# Designing a minibinder for a DUF3168 protein

The target is a DUF3168 domain-containing protein from Anaerovibrio.

Target sequence: MEILKNVISELKQQLKISVYHHYSPNNRDFPNIVYSVISDTPGLHGDDKELNSNITIRLYVITKDGVYYELQKAINNIMVNLGFSRGQSAELTQDSYKVKTLDFKISI

Starting binder: SEEERRRARYREILARLLELFRNMDRGEVVVQGFDGRIGAFKKSEPRAAVRFVRELDERDEPLVVELVQ

Predicted structure:
Amino acid sequence: MEILKNVISELKQQLKISVYHHYSPNNRDFPNIVYSVISDTPGLHGDDKELNSNITIRLYVITKDGVYYELQKAINNIMVNLGFSRGQSAELTQDSYKVKTLDFKISI
Amino acid sequence: SEEERRRARYREILARLLELFRNMDRGEVVVQGFDGRIGAFKKSEPRAAVRFVRELDERDEPLVVELVQ
């Protein structure tokens, strides 16, 4: 998937952080990103024809200190420049260290 | 014993993991280790999730398991 390769390349290059697919390894720097394609659904489906695809990419942004503002702002700019729109976001666990999800959607 | 407590924790985490997979419609089940490891798994990936949980449990790391829709 060419768009996904572009996303990963731009995130790594512009943010200078590690980006992992599905799960993080033992030896990782913080902050880092784990990503997943959480949905790849047809945009129009009526006569067994698929006219386009709706892709949602979820970024799990992991920090030790929970400081996201500048990082999230940079991620949003990168993803919008690649043609994505913002979806939902959520903060997960508050006790150990912090994970924030950022969803980005594109129709292709 | 300590071994019995470890096995009980592991079974409890697995039961919760399977409960989440059974009840989820969409999204991902997220497994978080104490040292910042995270894995995200779709409904179609329960074996990968179990493998990840087992890897973290072998390191005796506390785990948090939750569904993120």
């Amino acid at each position: 998937m060419e768009i996904l390769k572009n996303v990963i390349s731009e995130l790594k290059q512009q943010l200078k952080i590690s980006v992992y697919h599905h799960y993080s390894p033992n030896n990782r720097d913080f902050p880092n990103i784990v990503y997943s394609v959480i949905s790849d659904t047809p945009g129009l489906h009526g006569d067994d024809k698929e006219l386009n695809s709706n892709i949602t990419i979820r970024l799990y942004v992991i920090t030790k200190d929970g400081v996201y503002y500048e990082l999230q702002k940079a991620i949003n700019n990168i993803m919008v420049n690649l043609g994505f729109s913002r979806g939902q976001s959520a903060e997960l666990t508050q006790d150990s260290y912090k994970v924030k999800t950022l969803d980005f959607k594109i129709s292709i | 014993s300590e071994e019995e407590r470890r096995r009980a924790r592991y079974r409890e985490i697995l039961a919760r993991l399977l409960e989440l997979f059974r009840n989820m419609d969409r999204g991902e089940v997220v497994v978080q280790g104490f040292d910042g490891r995270i894995g995200a798994f779709k409904k179609s990936e329960p074996r990968a999730a179990v493998r990840f949980v087992r890897e973290l449990d072998e390191r005796d790391e506390p785990l948090v398991v939750e569904l993120v829709q």

All structures and binding changes here are computed predictions, not laboratory measurements.

## 1. Arg59Gln and Gln69Asp

Problem: The binder's helical Arg59 hydrogen-bonds to target Asn26, and its terminal Gln69 bonds through the backbone to target Arg58. What happens when both change?

Solution: Predicted binding is weaker, so the starting design remains the current lead. Asp69 keeps the backbone bond, but the shorter Gln59 only grazes Asn26, and binder Glu66 leaves target Leu92. Either change could be responsible.

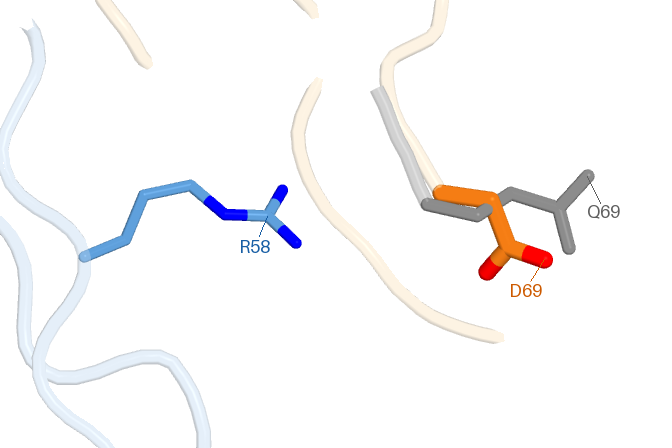
Gln69Asp beside target Arg58, with the old side chain gray, the new one orange and target residues blue. Only one of the repeated predictions is pictured each time, with dashes for its possible hydrogen bonds; the text goes by what most predictions agree on, which may be fewer bonds.

## 2. Gly36Ala

Problem: Gly36, in the binder's second strand, lies lightly against target Ser24, Arg28, Phe30, Ile62 and Tyr97. What does adding a methyl group do?

Solution: Predicted affinity decreases sharply, and no reliable complex emerges. The site may lack room, or require a backbone shape that favors glycine.

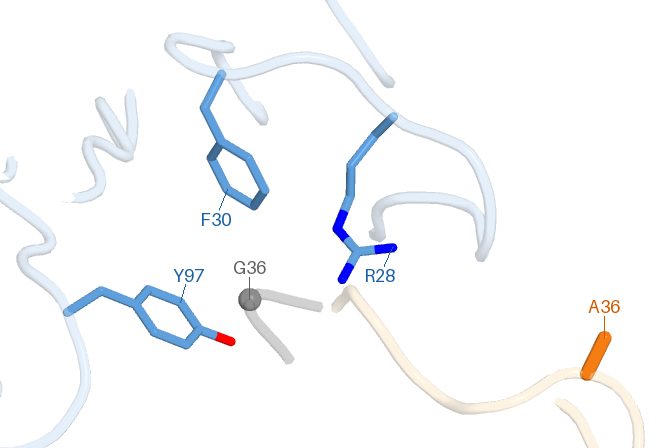
Gly36Ala laid onto the earlier pose, near target Arg28, Phe30 and Tyr97.

## 3. Ala40Leu

Problem: Binder Ala40, on the same strand, pairs backbones with target His22 and rests against target Tyr60. How does leucine fare?

Solution: The mutant is predicted to bind far worse and has no dependable pose. Leucine probably reaches too far for the space beside the paired backbones.

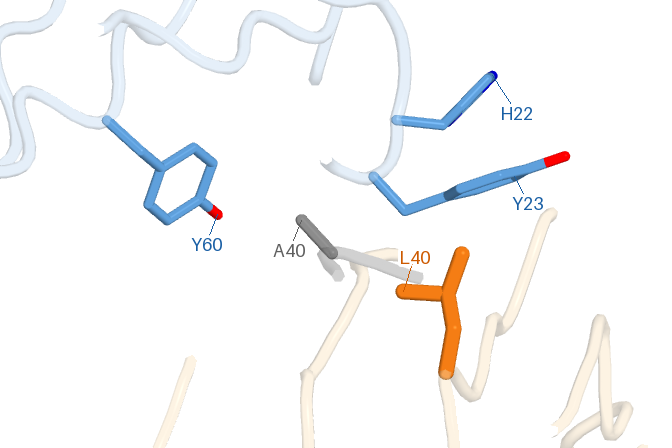
Ala40Leu laid onto the earlier pose, near target His22, Tyr23 and Tyr60.

## 4. Gly36Asn and Arg37Ser

Problem: Next to the lightly contacting Gly36, binder Arg37 lies along target Pro25, Asn26 and Arg28, hydrogen-bonding to Asn26 and the Ser24 backbone. What if both become small polar residues?

Solution: This mutant underperforms badly in silico, with its placement uncertain. Losing glycine may suffice, though serine also lacks arginine's reach.

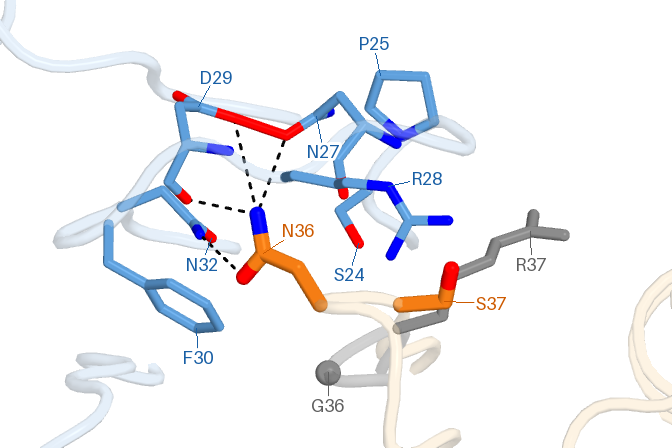
Gly36Asn and Arg37Ser near target Ser24, Pro25, Arg28 and Phe30.

## 5. Gln32Ile and Phe52Met

Problem: Gln32, in the binder's first strand, hydrogen-bonds to target Thr93, while its helical Phe52 leans on target Tyr23. What does this pair do?

Solution: It is expected to reduce affinity. Ile32 trades the bond for contact with target Gln94 and Tyr97, and Met52 still meets Tyr23. Binder Phe34 gains contact with target Ser96, but Arg37 loses its bond to Ser24. The new packing may not repay what is lost.

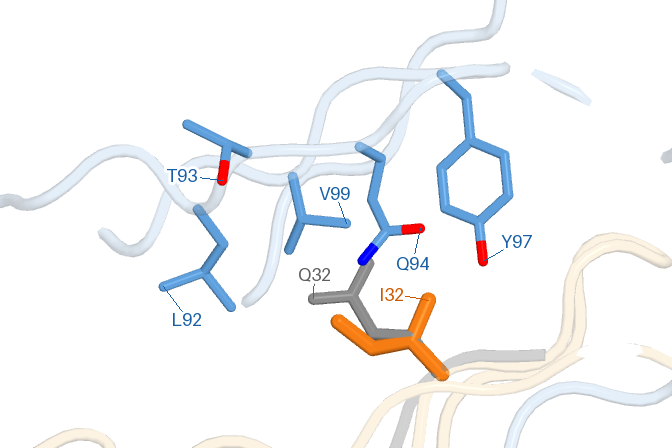
Gln32Ile near target Thr93, Gln94 and Tyr97.

## 6. Glu28Thr

Problem: Glu28, in the binder's first strand, hydrogen-bonds to target Ser36 and Tyr60 and touches target Ile38. Can threonine stand in?

Solution: Predicted binding is much weaker, without a credible pose. Threonine is probably too short to bridge the target hydroxyls as the carboxylate does.

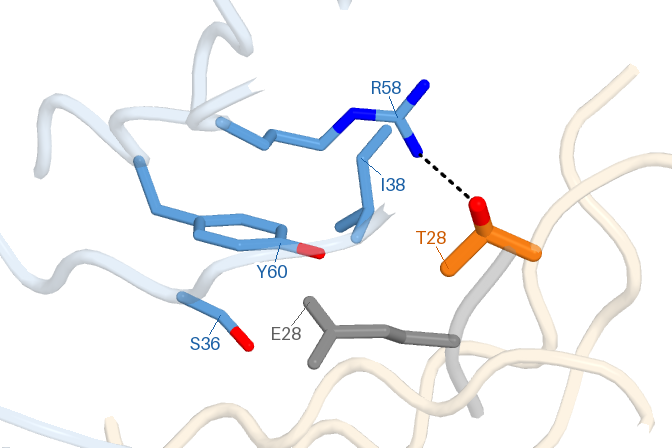
Glu28Thr near target Ser36, Ile38 and Tyr60.

## 7. Arg37Met and Glu55Arg

Problem: Binder Arg37 grips the target's Ser24–Arg28 loop, whereas its helical Glu55 makes no lasting contact. How do these replacements fare?

Solution: Predicted affinity decreases steeply, and the arrangement becomes uncertain. Methionine cannot reproduce arginine's hydrogen bonds, a plausible cause, although Glu55Arg may contribute.

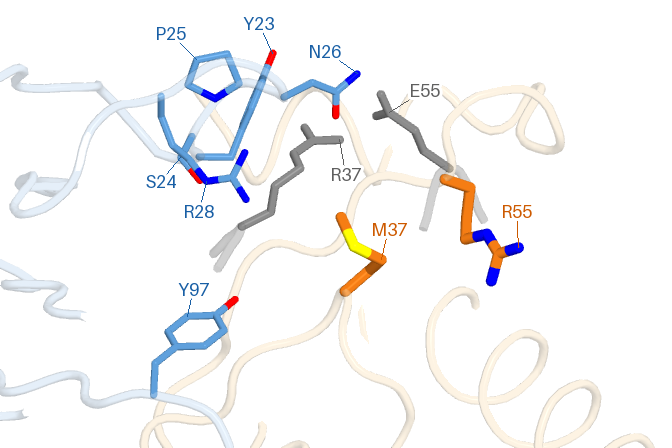
Arg37Met and Glu55Arg laid onto the earlier pose, near target Tyr23, Ser24, Asn26 and Arg28.

## 8. Phe34Ser

Problem: Phe34, in a binder loop, only brushes target Ser96 and Tyr97. What follows from removing its ring?

Solution: The mutant is predicted to bind better and becomes the current lead. Ser34 brushes the same residues, so contacts do not explain the gain. A small polar residue may simply suit this turn.

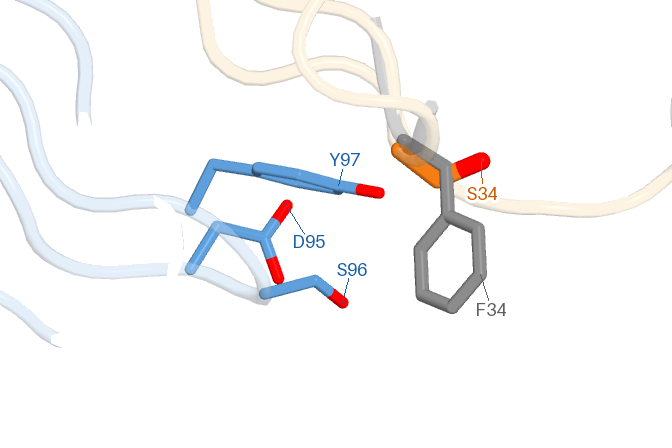
Phe34Ser near target Asp95, Ser96 and Tyr97.

## 9. Val30Arg and Ile38Ala

Problem: Binder Val30 sits against target Tyr60 and Leu92. Binder Ile38 pairs backbones with target Ser24 and nestles among Val34, Tyr60, Ile62 and Val99. What if both are replaced?

Solution: Predicted binding is far weaker, and no convincing complex forms. Arginine brings charge to a greasy surface and alanine probably leaves a cavity, but their effects cannot be separated.

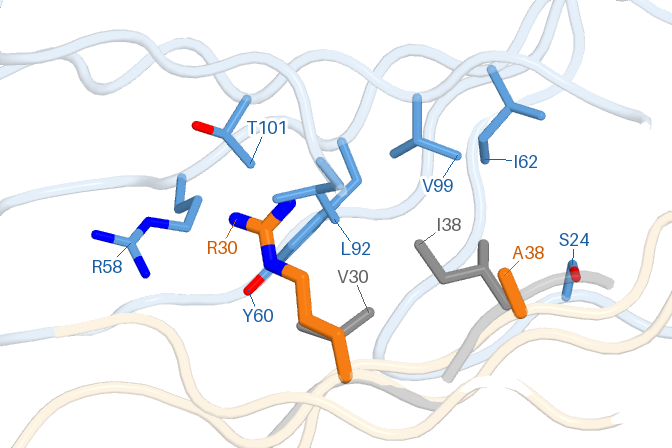
Val30Arg and Ile38Ala laid onto the earlier pose, near target Tyr60, Ile62, Leu92 and Val99.

## 10. Gln32Met and Ala40Val

Problem: In the current lead, Gln32 only skims target Leu92, Thr93 and Val99, while Ala40 still meets target His22 and Tyr60. What do larger or greasier side chains bring?

Solution: Predicted affinity increases, and both changes are carried forward. Met32 settles against Leu92, while Val40 keeps alanine's contacts and adds packing with His22. Binder Gly33 and Ile38 engage target Tyr97, though Asp35 and Arg37 lose interactions with target Arg28. Compact, strand-friendly valine plausibly fits where leucine does not, but neither change earns sole credit.

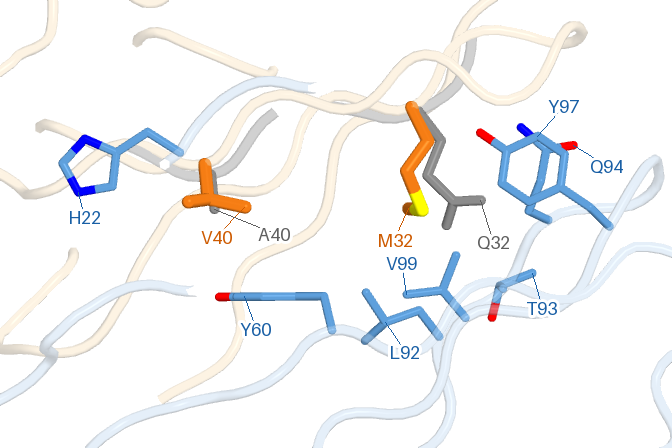
Gln32Met and Ala40Val near target His22, Tyr60 and Leu92.

## 11. Val40Tyr and Phe52Val

Problem: Binder Val40 contacts target His22 and Tyr60, and binder Phe52 covers target Tyr23. What if one grows and the other shrinks?

Solution: The mutant is predicted to bind much worse, with no trustworthy pose. Tyrosine probably overcrowds position 40, as leucine seems to, and Val52 may fall short of Tyr23.

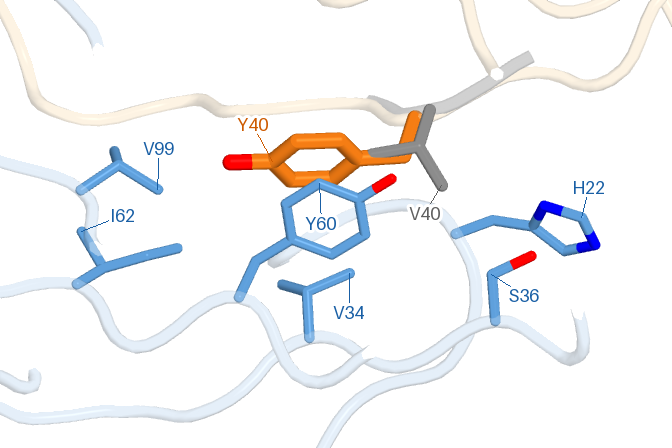
Val40Tyr near target His22, Val34 and Tyr60.

## 12. Glu28Met and Ile38Met

Problem: Binder Glu28 bonds to target Ser36 and Tyr60, while binder Ile38 pairs with target Ser24 and now contacts Ile62 and Tyr97. How does methionine serve at both?

Solution: It is expected to reduce affinity greatly. Met38 keeps the pairing and contacts target Val34, Tyr60, Ile62 and Val99, but Met28 loses the hydrogen bonds. Binder Val30 and Met32 lose their packing, while Asp35 and Arg37 pick up target Asn27. The missing carboxylate is the likelier cause.

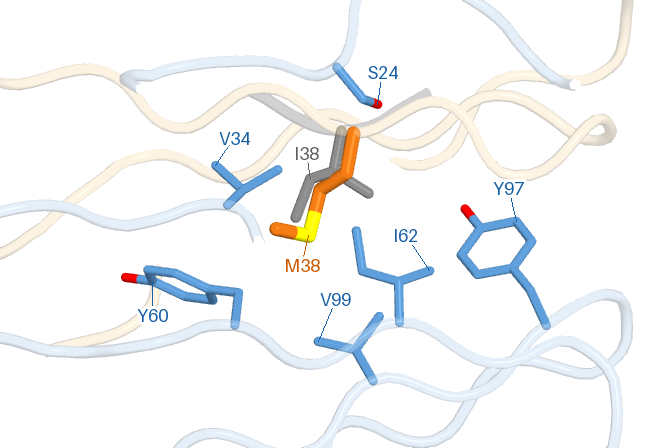
Ile38Met near target Val34, Tyr60, Ile62 and Val99.

## 13. Arg59His

Problem: Binder Arg59 now makes only glancing contact with target Asn26. Does histidine make a difference?

Solution: Predicted affinity is essentially unchanged, and the current lead stays. His59 has no persistent target contact, suggesting that this position contributes little here.

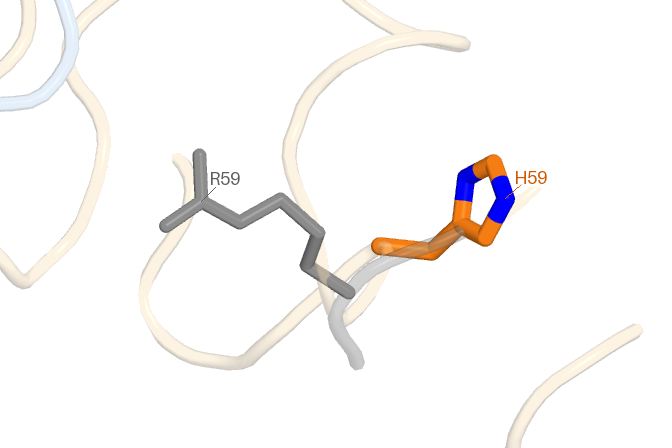
Arg59His with the old binder laid onto the new pose and no target residue close enough to draw.

## 14. Lys42Arg

Problem: Lys42, in a binder loop, hydrogen-bonds to target Ser36 and the Val37 backbone. Is arginine equivalent?

Solution: The mutant underperforms in silico. Arg42 keeps the Val37 bond but loses Ser36, and binder contacts around target Leu92, Gln94 and Tyr97 rearrange. Lysine's compact amine probably fits between its partners better than a broad guanidinium.

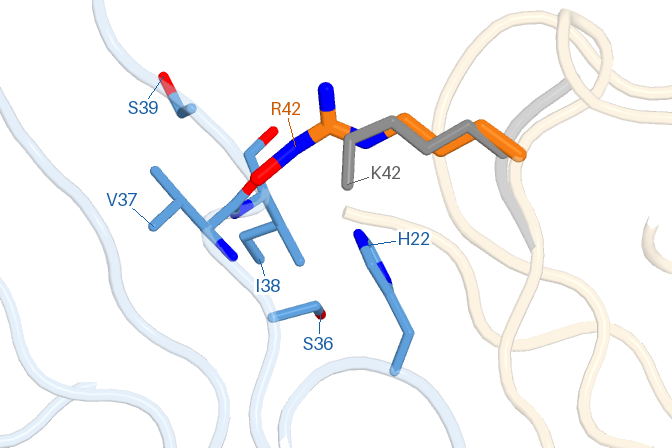
Lys42Arg near target Ser36 and Val37.

## 15. Glu28Phe

Problem: Binder Glu28 touches target Ile38 while bonding to Ser36 and Tyr60. How does an aromatic ring do among them?

Solution: Predicted affinity decreases drastically, leaving no reliable pose. Phenylalanine adds bulk and cannot replace the carboxylate's bonds, which this site appears to need.

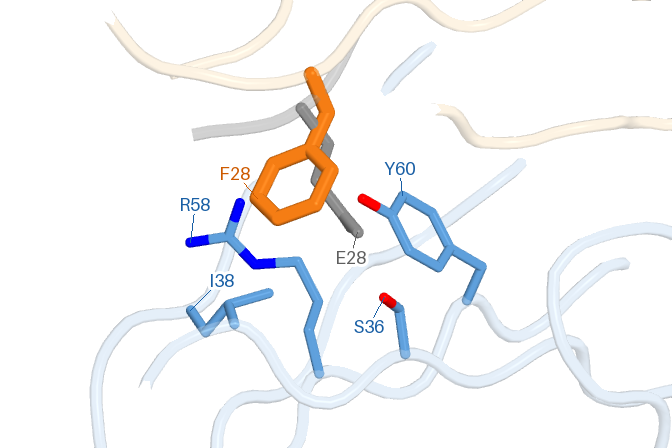
Glu28Phe near target Ser36, Ile38 and Tyr60.

## 16. Glu28Lys and Ser34Met

Problem: Binder Glu28 accepts hydrogen bonds from target Ser36 and Tyr60, and binder Ser34 grazes target Gln94, Ser96 and Tyr97. What do a reversed charge and a longer loop residue do?

Solution: Predicted binding is far weaker, and the pose is uncertain. Lysine cannot accept those bonds and may be repelled by nearby target Arg58. Met34's share is unknown.

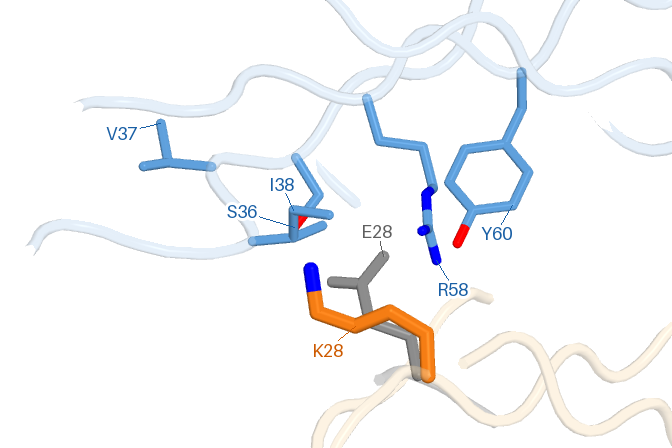
Glu28Lys laid onto the earlier pose, near target Ser36, Arg58 and Tyr60.

## 17. Asp35Glu and Pro62Arg

Problem: In the binder's loops, Asp35 touches target Arg28, and Pro62 has no consistent partner. What do longer, charged side chains do?

Solution: The mutant outperforms the current lead in silico, and both changes stay. Glu35 rests against target Asn27. Arg62 forms a salt bridge with target Asp95 and a backbone hydrogen bond to Gln94. That new anchor plausibly helps, though it is not tested alone.

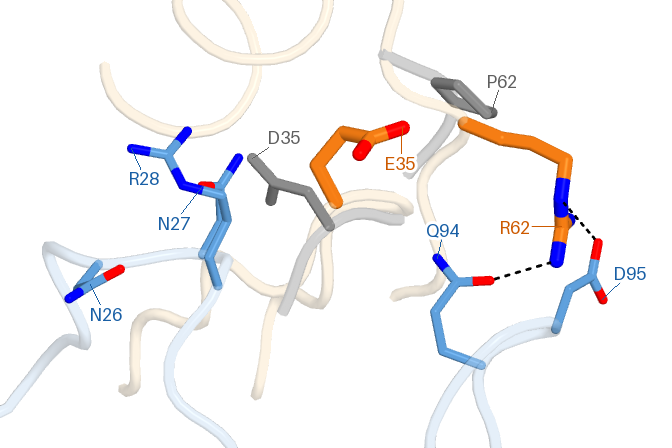
Asp35Glu and Pro62Arg near target Asn27, Arg28, Gln94 and Asp95.

## What this target wants

The best design carries Gln32Met, Phe34Ser, Asp35Glu, Ala40Val and Pro62Arg. It is predicted to bind far better than the start, with a confidently modelled interface.

Final binder: SEEERRRARYREILARLLELFRNMDRGEVVVMGSEGRIGVFKKSEPRAAVRFVRELDERDERLVVELVQ

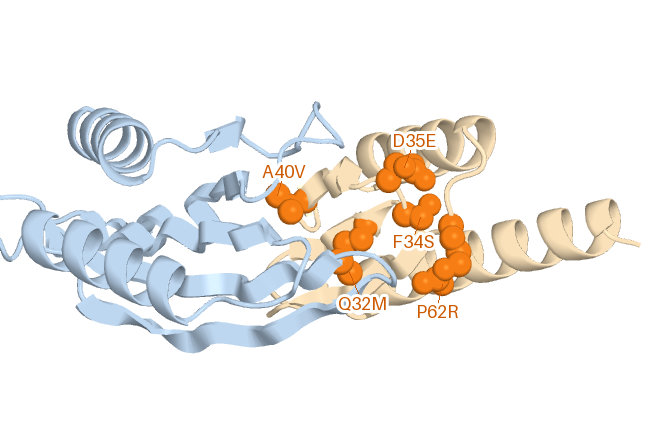
The final complex, with the target pale blue, the binder pale orange and side chains that differ from the start as orange spheres.

The predictions favor a binder strand whose Ile38 and Val40 pair backbones with target Ser24 and His22. Around it, the binder's nonpolar Val30, Met32, Ile38 and Val68 cover a surface formed by target Tyr60, Ile62, Leu92 and Tyr97. Polar anchors matter too: binder Glu28 for target Ser36 and Tyr60, Lys42 for target Ser36 and Val37, and possibly Arg62 for target Asp95.

The models also favor glycine at binder position 36, serine over phenylalanine at 34, and a compact side chain at 40. They argue against replacing Glu28 or Lys42, or placing leucine or tyrosine at 40. Arg37 and Phe52 seem worth keeping, although they are only ever changed alongside other residues.